# Side-chain substitutions in a nanobody designed against ClpS

The target was ClpS from Pseudobdellovibrionaceae, an adapter that delivers substrates to the ATP-dependent Clp protease.

Target sequence: MTRTGIETEDQIQEQTTKPKMFVVFVHNDPVTPRGFVVEVLTRYFQKNAEQATQIMMTAHTQGMGAVGVYTLEIAETRSSIANQYAREQGFPLHFSVQEEDQK

Starting nanobody: QVQLQESGGGLVQAGGSLRLSCAASGRTSSINAIGWFRQAPGKEREFVAAIRLSSGSTKYVDSVKGRFTISRDNSKNTVYLEMNSLKPEDTAVYYCGALNLPVRSLTNIGYYSYWGQGTQVTVSS

Predicted complex (target, then binder):
């Protein structure tokens, strides 16, 4: 009789919840130049010029724009790096992370 | 990128019907869902109905269930909102939005990246 016969890796994995997904938002502000927003989206979120411009314009017109959907680790890492870069360049540009709605 | 054009709004008496259209053009292959939202004077824009273009699955706000039907044109980038049994409280500017993110929710306005100019619907009592 082995203790492993009661709990297996498959049973443990079946009991865990599926990974949550997170949306990164970029927030509008009155200081940050539009071109810098496009640069950050291109550089840190792998957006092409058309995608980055649309996200920037959505943030400008709606107050915030959805950047993409990621796992928590990726969302937090990319947002943290982008926020740090913005601060280093002297801008208040802000990226936030929110768990996606399930409904 | 993606452009959206609403049409079909107007003035109608309570109990009447209207059909709104949302025509999408540009890079429409990236659109995952089309949603209708409405904004009454002095209120925030609220979710009305949406359709996921891959599956055809739909969502409705409770207040319009049984009265409104969202649908899409076959092989075309046009989405319709058929509004029946209209009430004065349905009076609003109706906007269509396009969702191009791989998200499960169709009802979160913050997930929609492209918007039309809006079309006025006025329901007189």
């Amino acid at each position: 009789m082995t203790r492993t016969g009661i709990e297996t890796e498959d049973q443990i994995q079946e009991q865990t919840t599926k990974p949550k997904m997170f949306v990164v938002f970029v927030h509008n502000d009155p200081v940050t130049p539009r071109g810098f927003v496009v640069e950050v989206l291109t550089r840190y979120f792998q957006k092409n010029a058309e995608q980055a411009t649309q996200i920037m314009m959505t943030a400008h017109t709606q107050g915030m724009g959805a950047v993409g959907v990621y796992t928590l680790e990726i969302a937090e890492t990319r947002s943290s790096i982008a926020n740090q870069y913005a601060r280093e360049q002297g801008f208040p540009l802000h990226f936030s992370v929110q768990e996606e709605d399930q409904k | 990128q993606v452009q959206l054009q609403e049409s079909g709004g107007g003035l109608v008496q309570a109990g009447g019907s209207l059909r709104l259209s949302c025509a999408a053009s540009g890079r429409t292959s990236s659109i995952n869902a089309i949603g209708w939202f409405r904004q009454a004077p002095g209120k925030e824009r609220e979710f009305v109905a949406a359709i996921r273009l891959s599956s055809g699955s739909t969502k409705y706000v409770d207040s319009v269930k049984g009265r409104f039907t969202i649908s899409r044109d076959n092989s075309k980038n046009t989405v319709y909102l058929e509004m029946n049994s209209l009430k004065p409280e349905d009076t609003a500017v109706y906007y269509c939005g396009a969702l191009n993110l791989p998200v499960r929710s169709l009802t979160n306005i913050g997930y929609y990246s492209y918007w039309g100019q809006g079309t006025q619907v006025t329901v007189s009592s």

The target site comprised a helix face (E50 to Q62), adjoining strands (V23, F25 and M64 to V69) and the polar C-terminal tail (E100 to K103). Both chains are numbered sequentially, not by an antibody scheme. All structures and effects on binding were computed by a structure prediction model, and none was measured in the laboratory.

The starting nanobody engaged the site mainly through CDR3. Its L101, P102 and Y111 lay on the strands, R104, S105 and N108 met the tail, and S113 and Y114 met the helix, as did R27 of CDR1. Each variant was built on, and compared with, the incumbent, meaning the best design up to that point.

## The strands and their borders

L101V was predicted to destabilize the complex. The binder's leucine had rested against target V69, whereas valine only grazed A66. A hydrogen bond appeared between binder W115 and target Q62, but probably could not make up for the shorter hydrophobic reach.

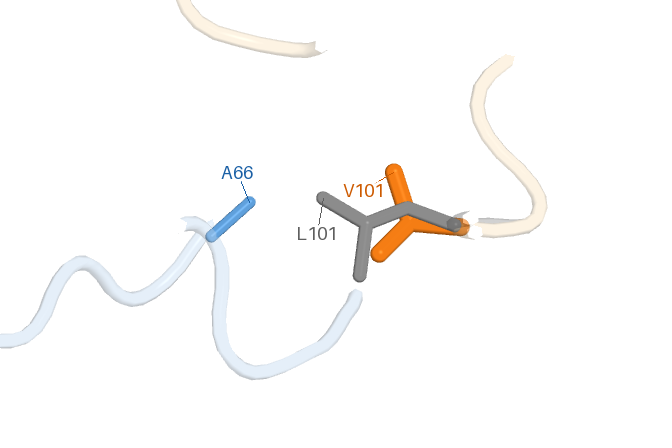
L101V beside target A66, with the old binder laid onto the new pose, the old side chain gray, the new one orange and the target blue. Only one of the repeated predictions is pictured each time, with dashes for its possible hydrogen bonds; some don't hold up in repeat predictions, and the text doesn't count them.

G110H was predicted to stabilize the complex and became the incumbent. Glycine had hardly reached target F25 and A66. Histidine packed against F25, Q62 and M64, hydrogen-bonded to the M64 backbone and paired its own backbone with that of A66. A ring that can both pack and hydrogen-bond plausibly suited this partly nonpolar strand edge. Among other shifts, binder Q1 gained a backbone hydrogen bond to target E50, while R27 lost its salt bridge to that residue.

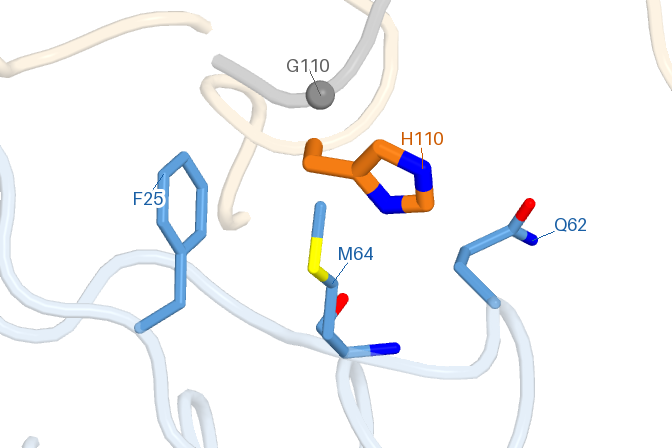
G110H with target F25, Q62 and M64.

Predicted stability was essentially unchanged by R104K, which was not retained. Lysine kept the hydrogen bond to target Q102 but gave up arginine's salt bridge, packing and backbone hydrogen bond with E100. Binder N108 also lost its hydrogen bond to target D101. The contacts did not explain why these losses cost so little.

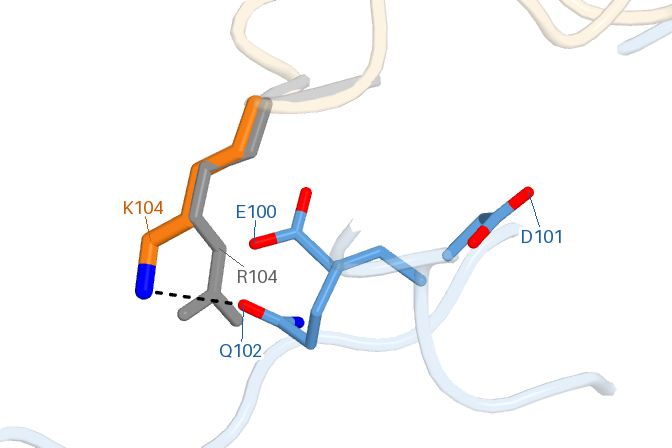
R104K with target E100, D101 and Q102.

S113V was predicted to stabilize the complex and joined G110H in the incumbent. Both residues hydrogen-bonded through their backbone to target T58, and binder I109 lost its packing on Q62, so the contacts offered no direct explanation. Valine may have suited the nonpolar surroundings of target I55 and A66, or favored an extended backbone.

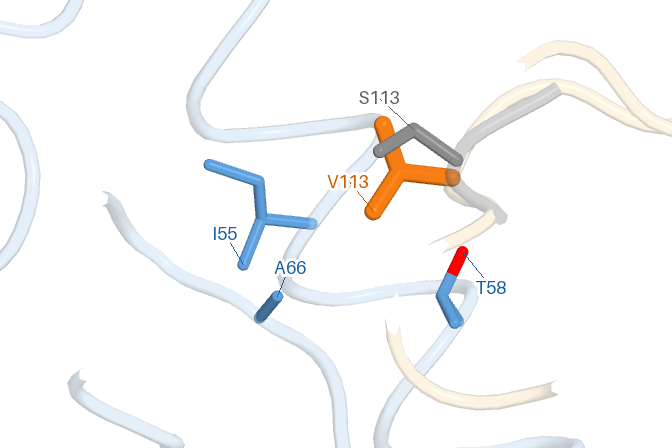
S113V with target I55, T58 and A66.

The pair H110N+V113Q was predicted to destabilize the complex. Asparagine still lay against target F25 and M64, but lacked histidine's Q62 contact and its hydrogen bonds to the strand. Glutamine kept the T58 bond and added hydrogen bonds to Q54 and the A66 backbone. The new polar contacts apparently did not offset the losses, although the cost could not be assigned to either substitution.

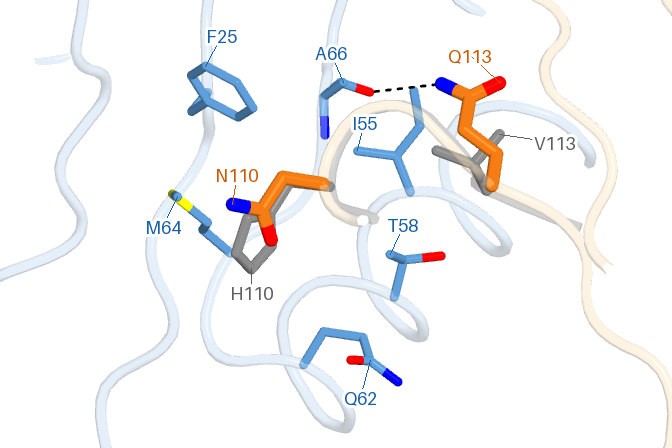
H110N+V113Q with target F25, I55, T58, Q62, M64 and A66.

## The V69 patch and the neighboring helix

L101R was predicted to destabilize the complex severely. Leucine had covered target V69, but with arginine the model could not place the binder reliably, so no new contacts could be read. A long, charged side chain was presumably a poor match for this nonpolar patch.

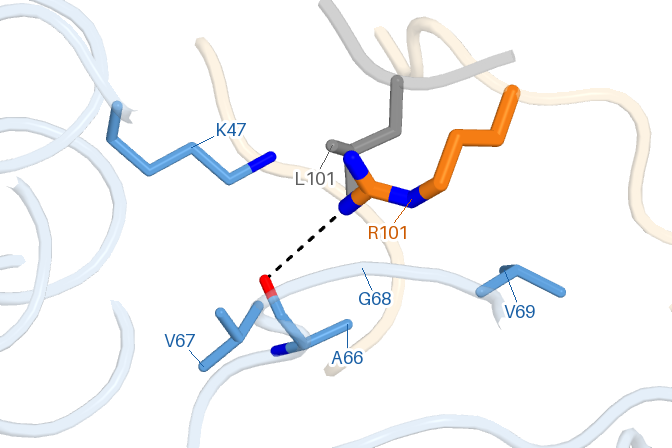
L101R with target K47 and A66 to V69.

A large predicted destabilization also followed V113D. The binder's backbone hydrogen bond moved from target T58 to Q54, and H110 lost its backbone pairing with A66. A short carboxylate, costly to strip of water near target I55, may have displaced this stretch of CDR3.

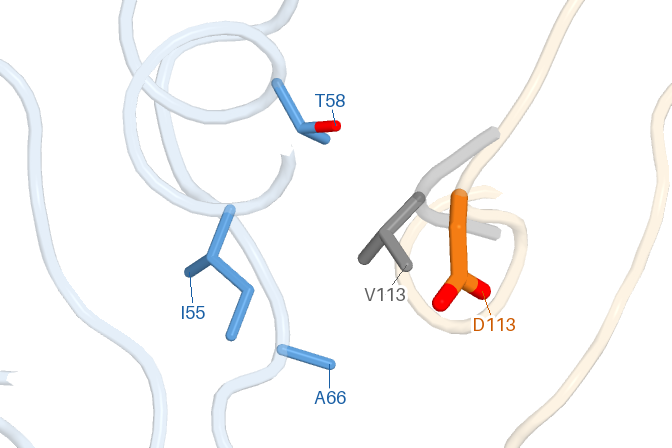
V113D with target I55, T58 and A66.

L101S was predicted to destabilize the complex strongly. Serine made only glancing contact with target V69, and new packing of binder R104 on target K18 brought no evident relief. Together with the valine and arginine variants, this suggested that the position needed both reach and nonpolar character.

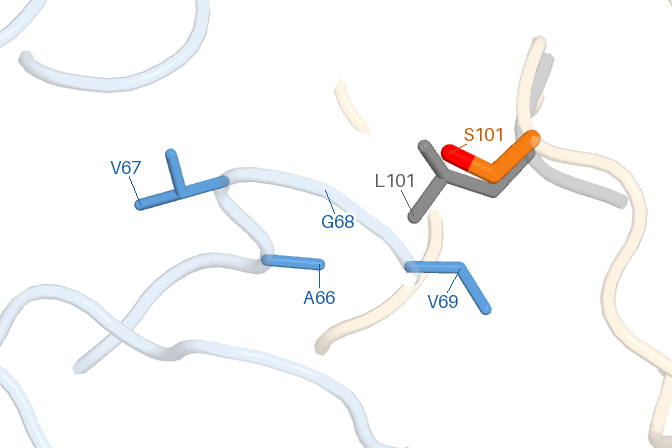
L101S with target A66, V67, G68 and V69.

Combining P102R+V113A was predicted to destabilize the complex. Arginine scarcely met target V69, on which proline had packed, while alanine preserved the backbone hydrogen bond to T58. Either the lost proline contact or the smaller side chain at 113 could have been responsible.

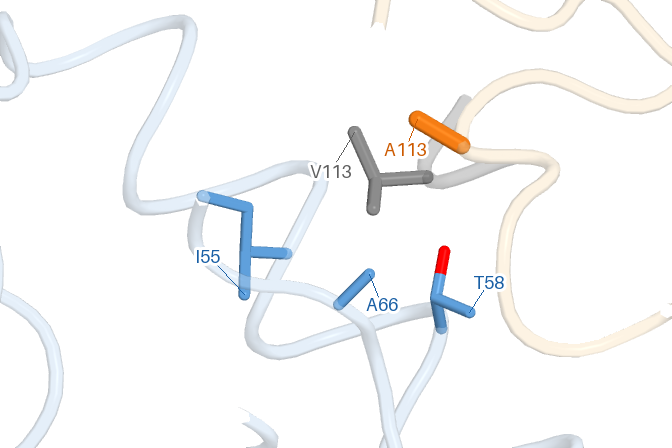
V113A, from P102R+V113A, with target I55, T58 and A66.

For R27W+L101D, the prediction was a less stable complex. Tryptophan found no lasting partner, whereas arginine had, in some models, formed a salt bridge with target E50. The new aspartate lay against target G68 and V69, binder P102 lost its V69 contact, and V113 packed on target I55 and A66. A charge on the nonpolar patch was a plausible liability, but its effect was not isolated.

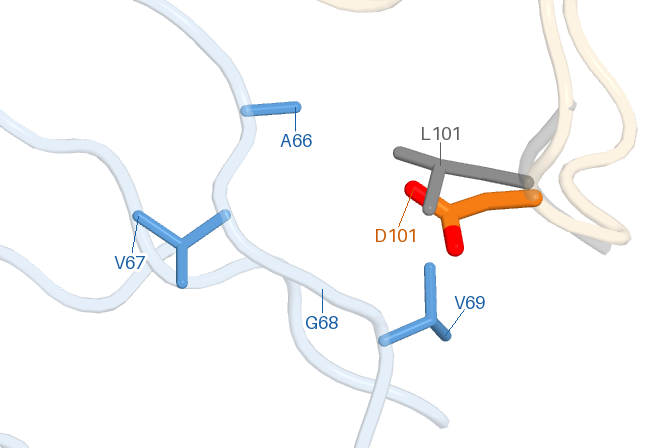
L101D, from R27W+L101D, with target A66, V67, G68 and V69.

## The C-terminal tail and the helix face

S105I was predicted to destabilize the complex markedly. Serine had packed on target D101 and K103 and hydrogen-bonded to the K103 backbone. Isoleucine extended the packing to Q102 but lost that bond, and binder Q1 lost its bond to target E50. The charged tail seemed to favor a small polar partner over added hydrophobic bulk.

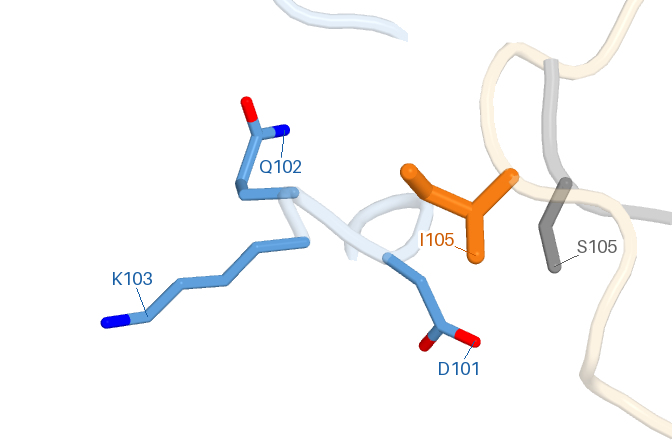
S105I with target D101, Q102 and K103.

With Y114K, the complex was predicted to be destabilized. Lysine packed on target Q54 just as tyrosine had, leaving the outcome unexplained by the contacts. A flat, rigid ring may have covered the helix surface better than a flexible, charged chain.

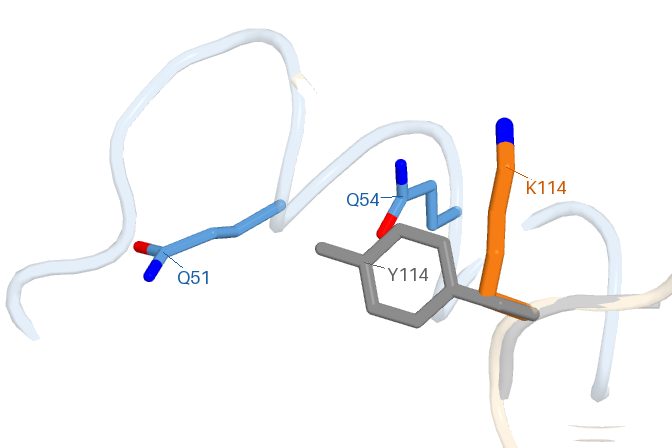
Y114K with target Q51 and Q54.

Y112D+Y114L was predicted to destabilize the complex greatly. Binder Y112 had only brushed target T58 and Y114 had packed on Q54, but the variant yielded no trustworthy binding geometry. The tyrosines may have supported the shape of CDR3 as well as the interface, though their roles could not be separated.

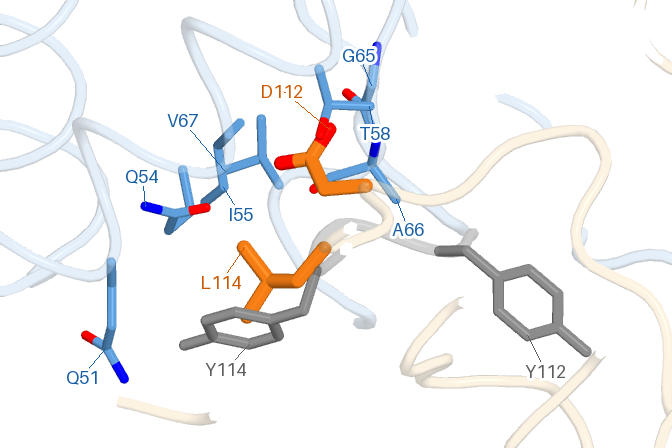
Y112D+Y114L laid onto the earlier design's pose, with target Q51, Q54, I55, T58 and G65 to V67.

## Between the helix and the tail

V113E was predicted to destabilize the complex. Glutamate kept the backbone hydrogen bond to target T58 and added another to Q54, while binder Q1 lost its bond to target E50. The penalty was smaller than for aspartate, perhaps because the longer chain could carry its charge toward solvent. The results at 113 were consistent with a preference for a branched, nonpolar side chain.

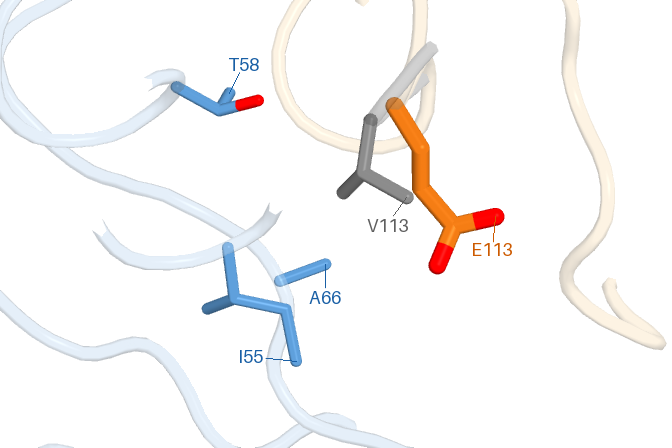
V113E with target I55, T58 and A66.

Predicted stability fell with S105T+Y114F. Threonine still packed on target D101 and K103, but hydrogen-bonded to the backbone of D101 instead of K103. Phenylalanine retained the packing on Q54. The shifted bond or the missing tyrosine hydroxyl could each have contributed, so even these conservative substitutions were not neutral as a pair.

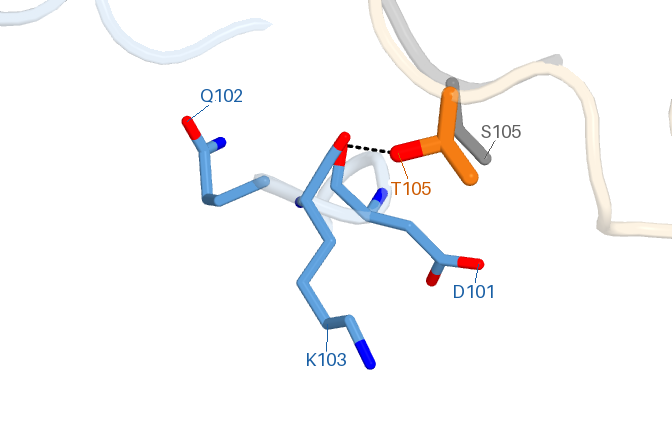
S105T, from S105T+Y114F, with target D101, Q102 and K103.

P102N+V103L was predicted to stabilize the complex and became the incumbent. Asparagine largely relinquished proline's contact with target V69. Leucine, however, packed on V23, V69 and E100, which valine had only skimmed. Binder Y111 also gained packing on target D101, and V113 on I55. The longer leucine may have filled this surface while removal of proline let the loop adjust, but neither substitution was tested alone.

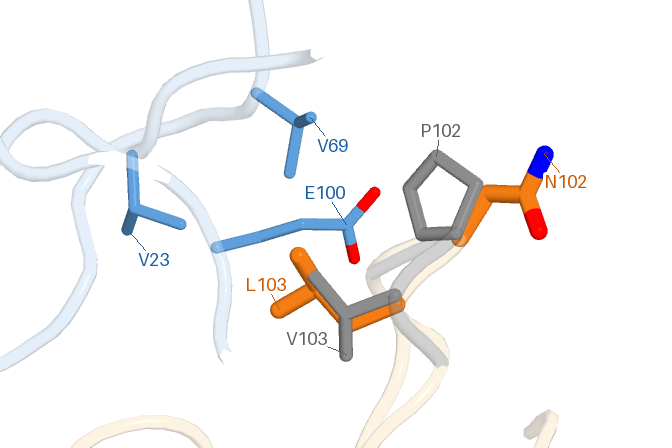
P102N+V103L with target V23, V69 and E100.

## The complete interface

The best design overall carried P102N+V103L+G110H+S113V. It was predicted to form a far more stable complex than the starting nanobody, with a confidently modelled interface.

Final nanobody: QVQLQESGGGLVQAGGSLRLSCAASGRTSSINAIGWFRQAPGKEREFVAAIRLSSGSTKYVDSVKGRFTISRDNSKNTVYLEMNSLKPEDTAVYYCGALNLNLRSLTNIHYYVYWGQGTQVTVSS

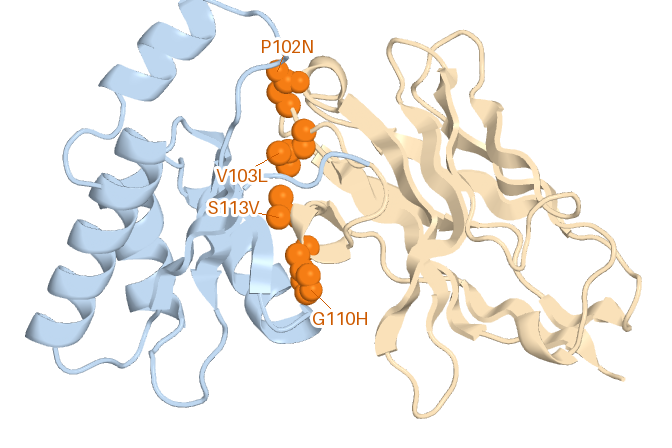
The final complex, with the target pale blue, the binder pale orange and side chains that differ from the start as orange spheres.

The predictions favored a CDR3 that covered the target's strands with nonpolar and aromatic side chains. Binder L101 finally lay on target A66 and G68, L103 on V23 and V69, and Y111 on V23 and F25. H110 combined packing on F25, Q62 and M64 with hydrogen bonds to the strand backbone. At the helix, the preferred arrangement was a branched nonpolar residue, V113, against target I55 and T58, with Y114 against Q54.

The target's tail was best matched by polar partners. Binder S105 hydrogen-bonded to the target's K103 backbone and N108 to its D101, while R104 paired with E100, although lysine served about as well there.

The predictions argued against shorter, polar or charged residues at binder position 101, acidic residues at 113, a bulky hydrophobic residue at 105 and lysine at 114. They also disfavored replacing Y112 and Y114 together. Additional hydrogen bonds alone were not a dependable guide to a more stable predicted complex.